Student: The target is a putative pre-16S rRNA nuclease from Bacteroidota: MGRILAIDYGRKRVGIAVTDPQQIIANRLTTIATHTIWEFLNKYFQNEKVDGVVVGYPMTLNNQPSEAVNYINPFLKKFEKKFPDIKLETFDERFTSKMAFQTMIDGGVKKQKRRDKAMVDAISATIILQNYLEYKRNKI

The starting design is an 80-residue minibinder: SPESFDEKMGKVVLEFVRREKIPISKVKRLYREAKKEFYRILGKVMKSSEEPSEETLEALNFLIDVQNILLRVIHELERQ

Predicted complex (target, then binder):
Amino acid sequence: MGRILAIDYGRKRVGIAVTDPQQIIANRLTTIATHTIWEFLNKYFQNEKVDGVVVGYPMTLNNQPSEAVNYINPFLKKFEKKFPDIKLETFDERFTSKMAFQTMIDGGVKKQKRRDKAMVDAISATIILQNYLEYKRNKI
Amino acid sequence: SPESFDEKMGKVVLEFVRREKIPISKVKRLYREAKKEFYRILGKVMKSSEEPSEETLEALNFLIDVQNILLRVIHELERQ
């Protein structure tokens, strides 16, 4: 089996979480600058077996897309073009606590260190991945 | 790939669980308690108007580690 990556795609920063090769656990992997995502993914896929990528998709509780979809959708399209053999899914963030967690952090993180901001983004991606794995197990 | 921390600690905890004959039901209860605590802290962060402290972020990370260690142990015990 290969790993699953979860991506919390932000305008400036990307939080990344990953499973083990048996897809049992979800763990934080890293946080990177958004503009480096393609270099990261190319390198990661060359060095690790990946079965799929799940991208958090921000819907409001009123079933309206958030403004974040305006930069997430181009990422999804380019991903499919660059990596057609890697399964790509979106996961509705209404099934997770990630949306509220990241909103609170973004609104208040003025004095936190760069390390703390990276930690927040990685935790957010881990929440997405934990909930995706639970959803997948219950649906199958 | 190099063995991750949760993989290494999972082996250590599994050996302890087997040696002490700790029932899988107790390991599952500890996993559920760690998960409950993770989401309890997360819920407090979501209700607060203040940004979480570094200590709160470290606690969330620690509870991710605990959950993953216990999941690995449960998985191995269920394979037996």

What does the site look like?

Tutor: Every structure and outcome here is computed, with no experiment to confirm it. The binder's second and third helices cover a hydrophobic patch around target I123 and I127, and the third extends to a target loop carrying I24 and I25. Alongside, binder K35 and D65 form salt bridges with target E134 and R28, respectively.

Student: Should the binder swap L42W go into the affinity-maturation round?

Tutor: Yes; it is predicted to boost binding greatly. In helix 2, L42 rests against target S97, F101 and I127. Tryptophan keeps S97 and I127, leaves F101 and reaches V120, I123 and S124 as the binder shifts position. Its broad ring probably covers this target helix more fully. This variant becomes the current lead.

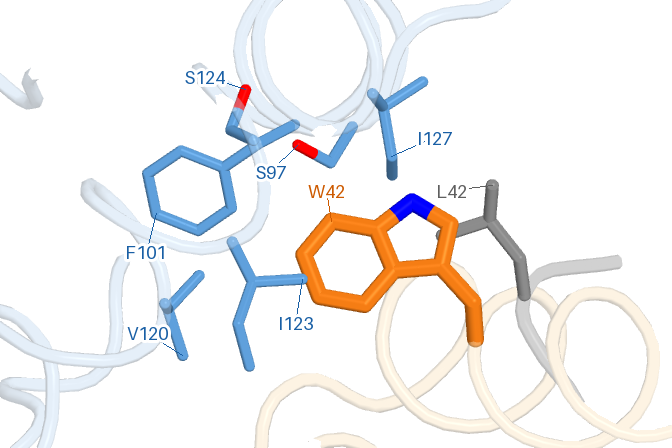
L42W is shown with the old side chain gray, the new one orange, and target S97, F101, V120, I123, S124 and I127 blue. In every panel, a dashed line is a polar contact in that particular model; the text counts only contacts that most of the models share.

Student: Would F38Y be a gain or a loss for binding?

Tutor: A large predicted loss. F38, in helix 2, lies against target I123 and I127, and with tyrosine the binder cannot be placed reliably. Burying a hydroxyl against isoleucines, which offer it no hydrogen bond, may be the cost.

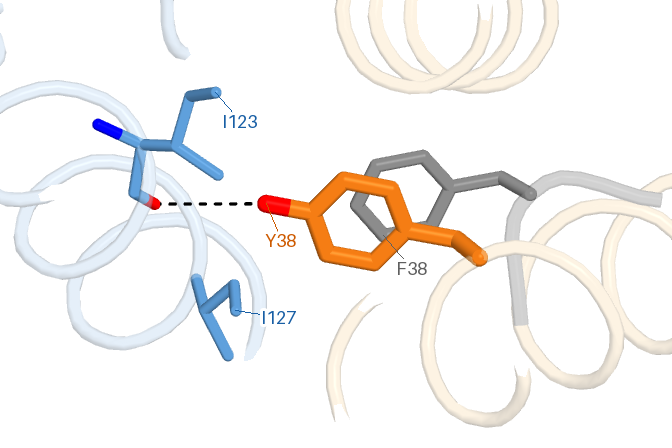
F38Y is shown with target I123 and I127.

Student: Is E51Q something I'd regret ordering, binding-wise?

Tutor: Not really; predicted binding is about the same, so the lead keeps E51. This loop glutamate touches target R114 and R115 and hydrogen-bonds to the backbone of D116, near that residue's negative charge. Glutamine removes the repulsion, keeps the bond and trades the arginines for target K113, changes that may cancel out.

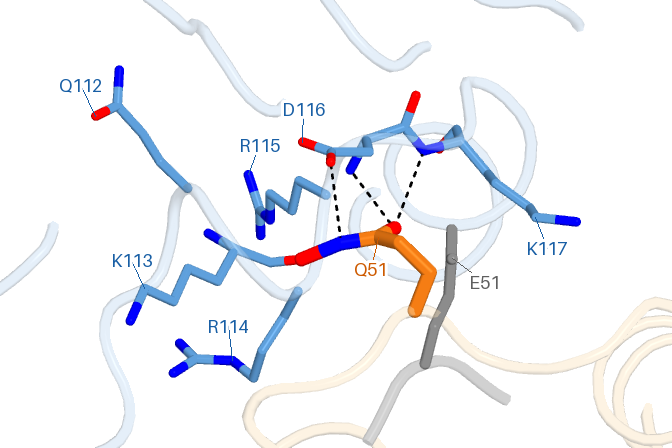
E51Q is shown with the target stretch from Q112 to K117.

Student: Would the N68I variant bind better or worse than the current lead?

Tutor: Far worse, by prediction. N68, in helix 3, touches target I25 and hydrogen-bonds to the backbone of A26. The variant yields no dependable complex, plausibly because isoleucine's side chain cannot make that bond.

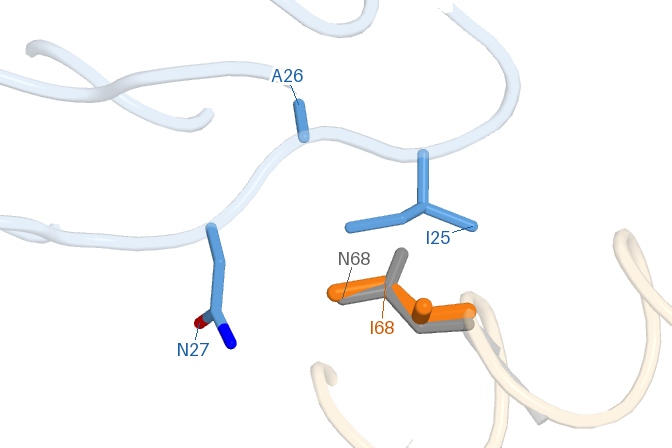
N68I is laid onto the earlier design's pose beside target I25, A26 and N27.

Student: Does N61Y show enhanced affinity over the current lead?

Tutor: No, computed affinity is diminished. N61, in helix 3, hydrogen-bonds to target R28. Tyrosine still touches R28, adds M119 and I123, and bonds to the M119 backbone instead. Meanwhile binder I64 loses target R28 and I123, and binder W42 loses S124, so the new contacts may come at the neighbours' expense.

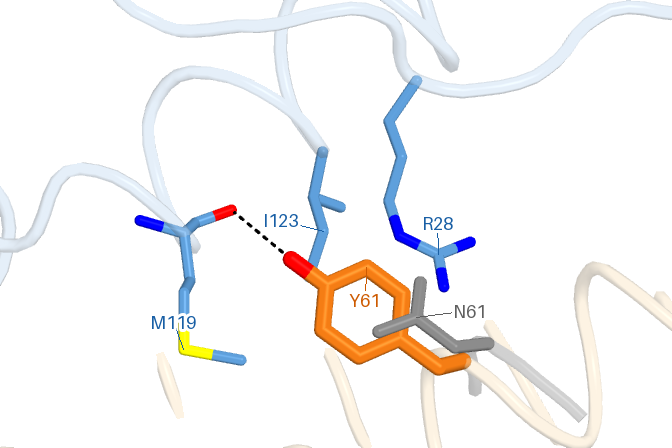
N61Y is shown with target R28, M119 and I123.

Student: Say whether I64E raises binding.

Tutor: It doesn't; it lowers predicted binding sharply. I64, in helix 3, nestles against target R28, I123 and T126, and glutamate leaves the binder without a trustworthy placement. Even with an arginine nearby, this spot seems too enclosed for a charge.

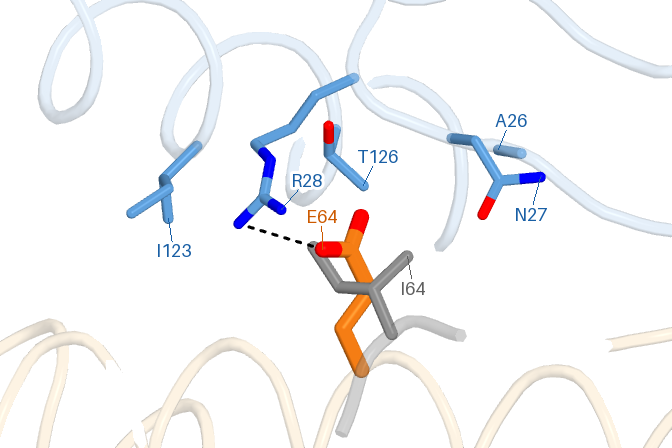
I64E is shown with target A26, N27, R28, I123 and T126.

Student: Should H75W go into the maturation round?

Tutor: Optional; modelled binding seems unaffected, and H75 stays. Near the end of helix 3, both histidine and tryptophan lean on target I24, and the larger ring finds no further partner.

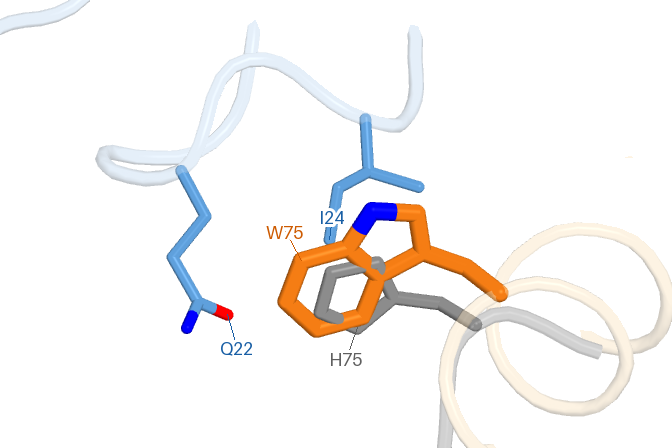
H75W is shown with target Q22 and I24.

Student: Would R72L be a gain or a loss?

Tutor: A predicted gain. R72, in helix 3, contacts target D20 and I25, whereas leucine sits against I24 and I25. A compact hydrophobic side chain probably suits those isoleucines better. Elsewhere, binder S1 gains a hydrogen bond to target E48, and binder E7 meets the similarly charged target D20. R72L joins L42W in the current lead.

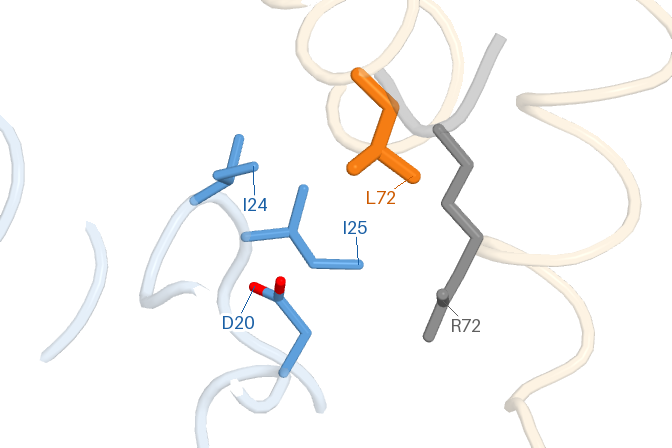
R72L is shown with target D20, I24 and I25.

Student: Would I regret ordering N68M?

Tutor: Probably; binding is expected to get far worse. Methionine keeps asparagine's contact with target I25 and also touches A26 and Q130, but the hydrogen bond to the A26 backbone is gone. Extra packing apparently cannot replace it.

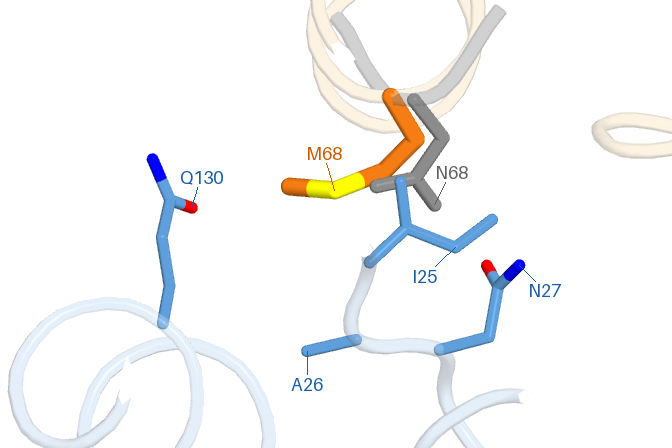
N68M is shown with target I25, A26, N27 and Q130.

Student: Would N61W bind better or worse than the current lead?

Tutor: Neither; the prediction is about the same, so N61 remains. Tryptophan gives up the hydrogen bond to target R28 and spreads over R28, M119, A122 and I123. Binder W42 and I64 lose some packing, and binder E54 loses its salt bridge to target K117, so it looks like an even trade.

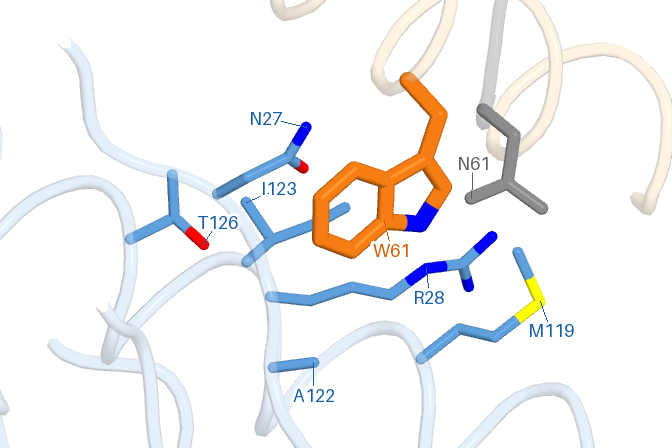
N61W is shown with target R28, M119, A122 and I123.

Student: Does N61F show enhanced affinity?

Tutor: No, predicted affinity is comparable, and the lead stands. Phenylalanine exchanges the same hydrogen bond for contact with target R28, M119 and I123, while the binder shifts and its E54 salt bridge again breaks. Since phenylalanine and tryptophan are tolerated, bulk alone is unlikely to explain tyrosine's loss. Its hydroxyl may matter, though that comparison involves an earlier lead.

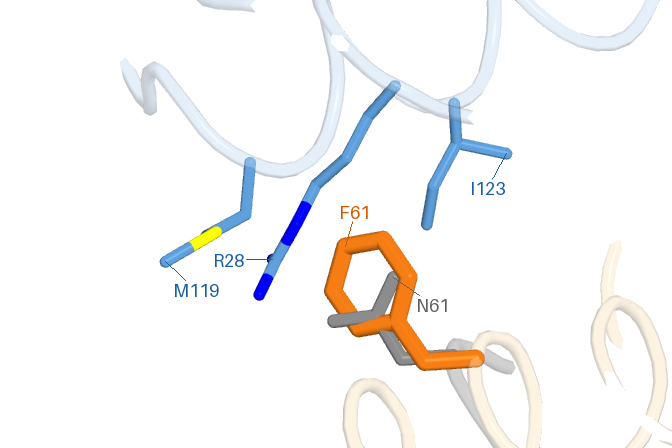
N61F is shown with target R28, M119 and I123.

Student: Say whether Q67L raises binding.

Tutor: It doesn't; it lowers computed binding. Q67, in helix 3, only grazes target Q130, and leucine has no consistent partner. Binder F38 loses target I123, while binder Y39 gains M99. A polar residue may suit this spot, but such faint contacts explain little.

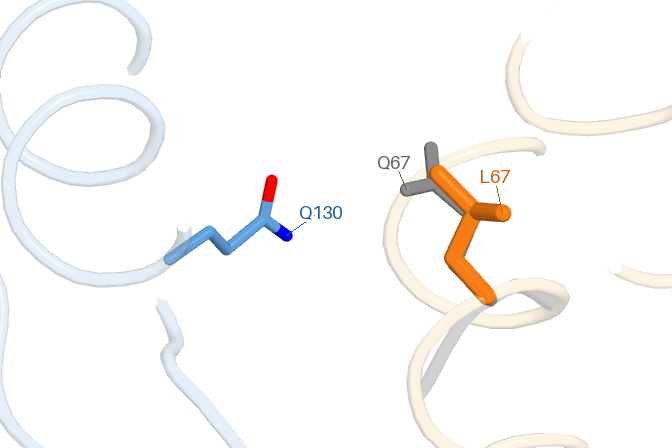
Q67L is shown with target Q130.

Student: Should D6P go into the maturation round?

Tutor: Yes; it seems to boost predicted binding. Aspartate and proline alike just brush target I25 and N27 from helix 1, so direct contacts don't explain it. Farther away, binder K36 gains target M99, and binder Y39 gains M99 and T103. Proline might act indirectly by constraining the start of its helix. The current lead now carries D6P too.

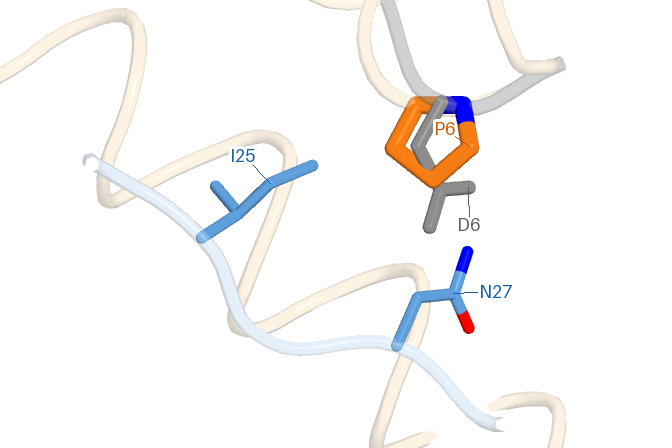
D6P is shown with target I25 and N27.

Student: Would Q67I be a gain or a loss?

Tutor: A loss, as modelled. In this lead Q67 hydrogen-bonds to target Q130, which isoleucine hardly reaches. Binder K36 and Y39 also lose contacts along the target helix from M99 to T103. With leucine faring worse too, the position appears to prefer its polar amide.

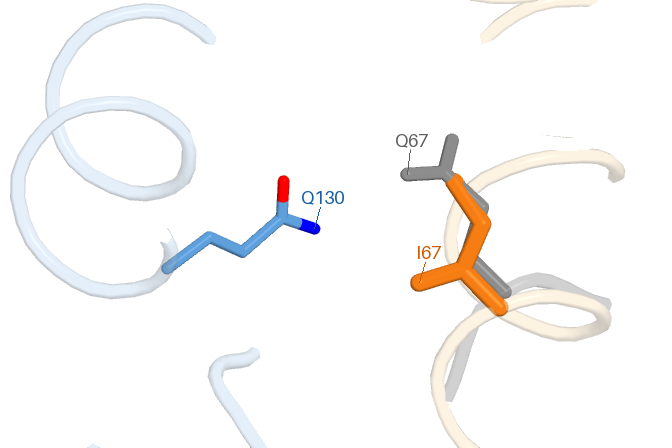
Q67I is shown with target Q130.

Student: Is N68I something I'd regret ordering on this newer lead?

Tutor: Probably; predicted binding again gets far worse. N68 still touches target I25 and bonds to the A26 backbone, and isoleucine again gives no credible arrangement. Improvements elsewhere don't seem to make that bond dispensable.

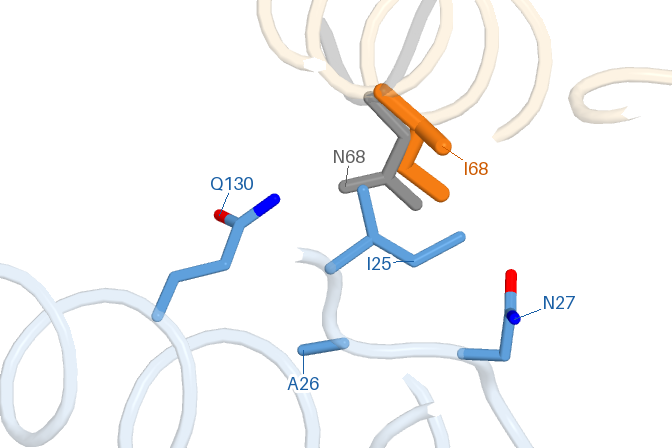
N68I is shown with target I25, A26, N27 and Q130.

Student: Would E51D bind better or worse than the current lead?

Tutor: Neither; it is predicted to be about the same, so E51 stays. Here glutamate lies along target R115, D116 and K117 and bonds to the D116 backbone. The shorter aspartate merely skims K113, and helix 2 sheds some contacts. That this costs so little suggests position 51 bears little load.

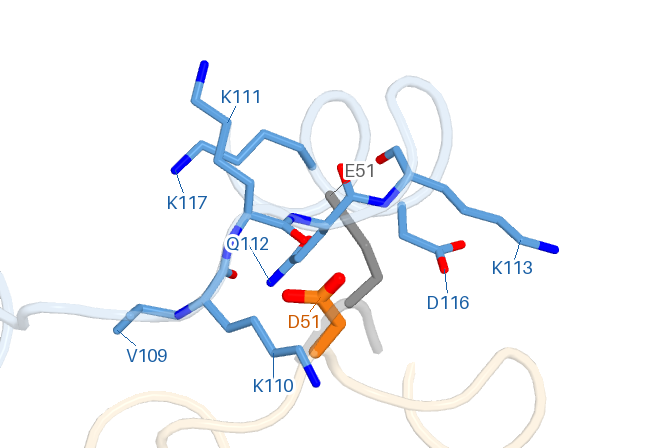
E51D is shown with target residues including K113, D116 and K117.

Student: Does Y39F show enhanced affinity?

Tutor: No, computed affinity is comparable, and Y39 is kept. From helix 2, tyrosine touches target M99, A100, T103 and I127 and hydrogen-bonds to N131. Phenylalanine retains only I127, which suggests the hydroxyl and the other contacts add little overall.

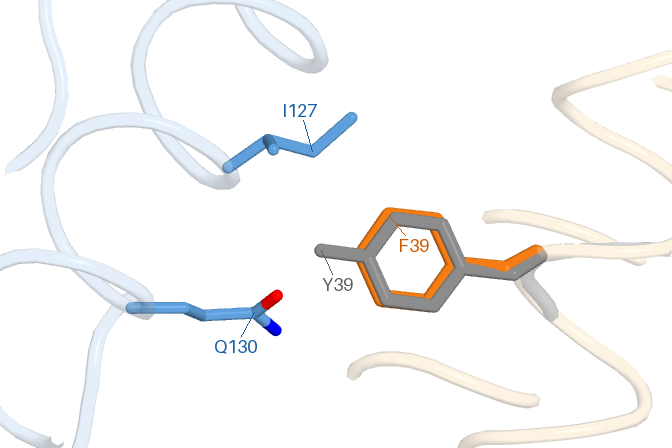
Y39F is shown with target I127 and Q130, with the old binder laid onto the new pose.

Student: Which design comes out best overall?

Tutor: The one with D6P, L42W and R72L, predicted to bind far better than the start: SPESFPEKMGKVVLEFVRREKIPISKVKRLYREAKKEFYRIWGKVMKSSEEPSEETLEALNFLIDVQNILLLVIHELERQ

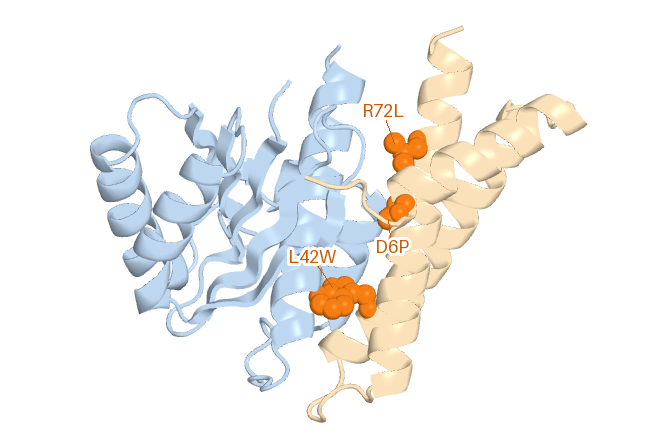
The whole final complex shows the target in pale blue, the binder in pale orange, and the D6P, L42W and R72L side chains as orange spheres.

Student: So what does this target want from a binder?

Tutor: The predictions favor a hydrophobic core with specific polar contacts beside it. On the binder, that means tryptophan at 42, phenylalanine at 38 and isoleucine at 64 against the target helix bearing I123 and I127, plus leucine at 72 against target I24 and I25. They favor asparagine at 68 for the target's A26 backbone, glutamine at 67 near target Q130, and, for unclear reasons, proline at 6.

Binder positions 39, 51 and 75 tolerate the swaps tried without benefit, as does 61 with phenylalanine or tryptophan. The predictions argue against tyrosine at 38 or 61, a negative charge at 64, and hydrophobic replacements at 67 or, especially, 68.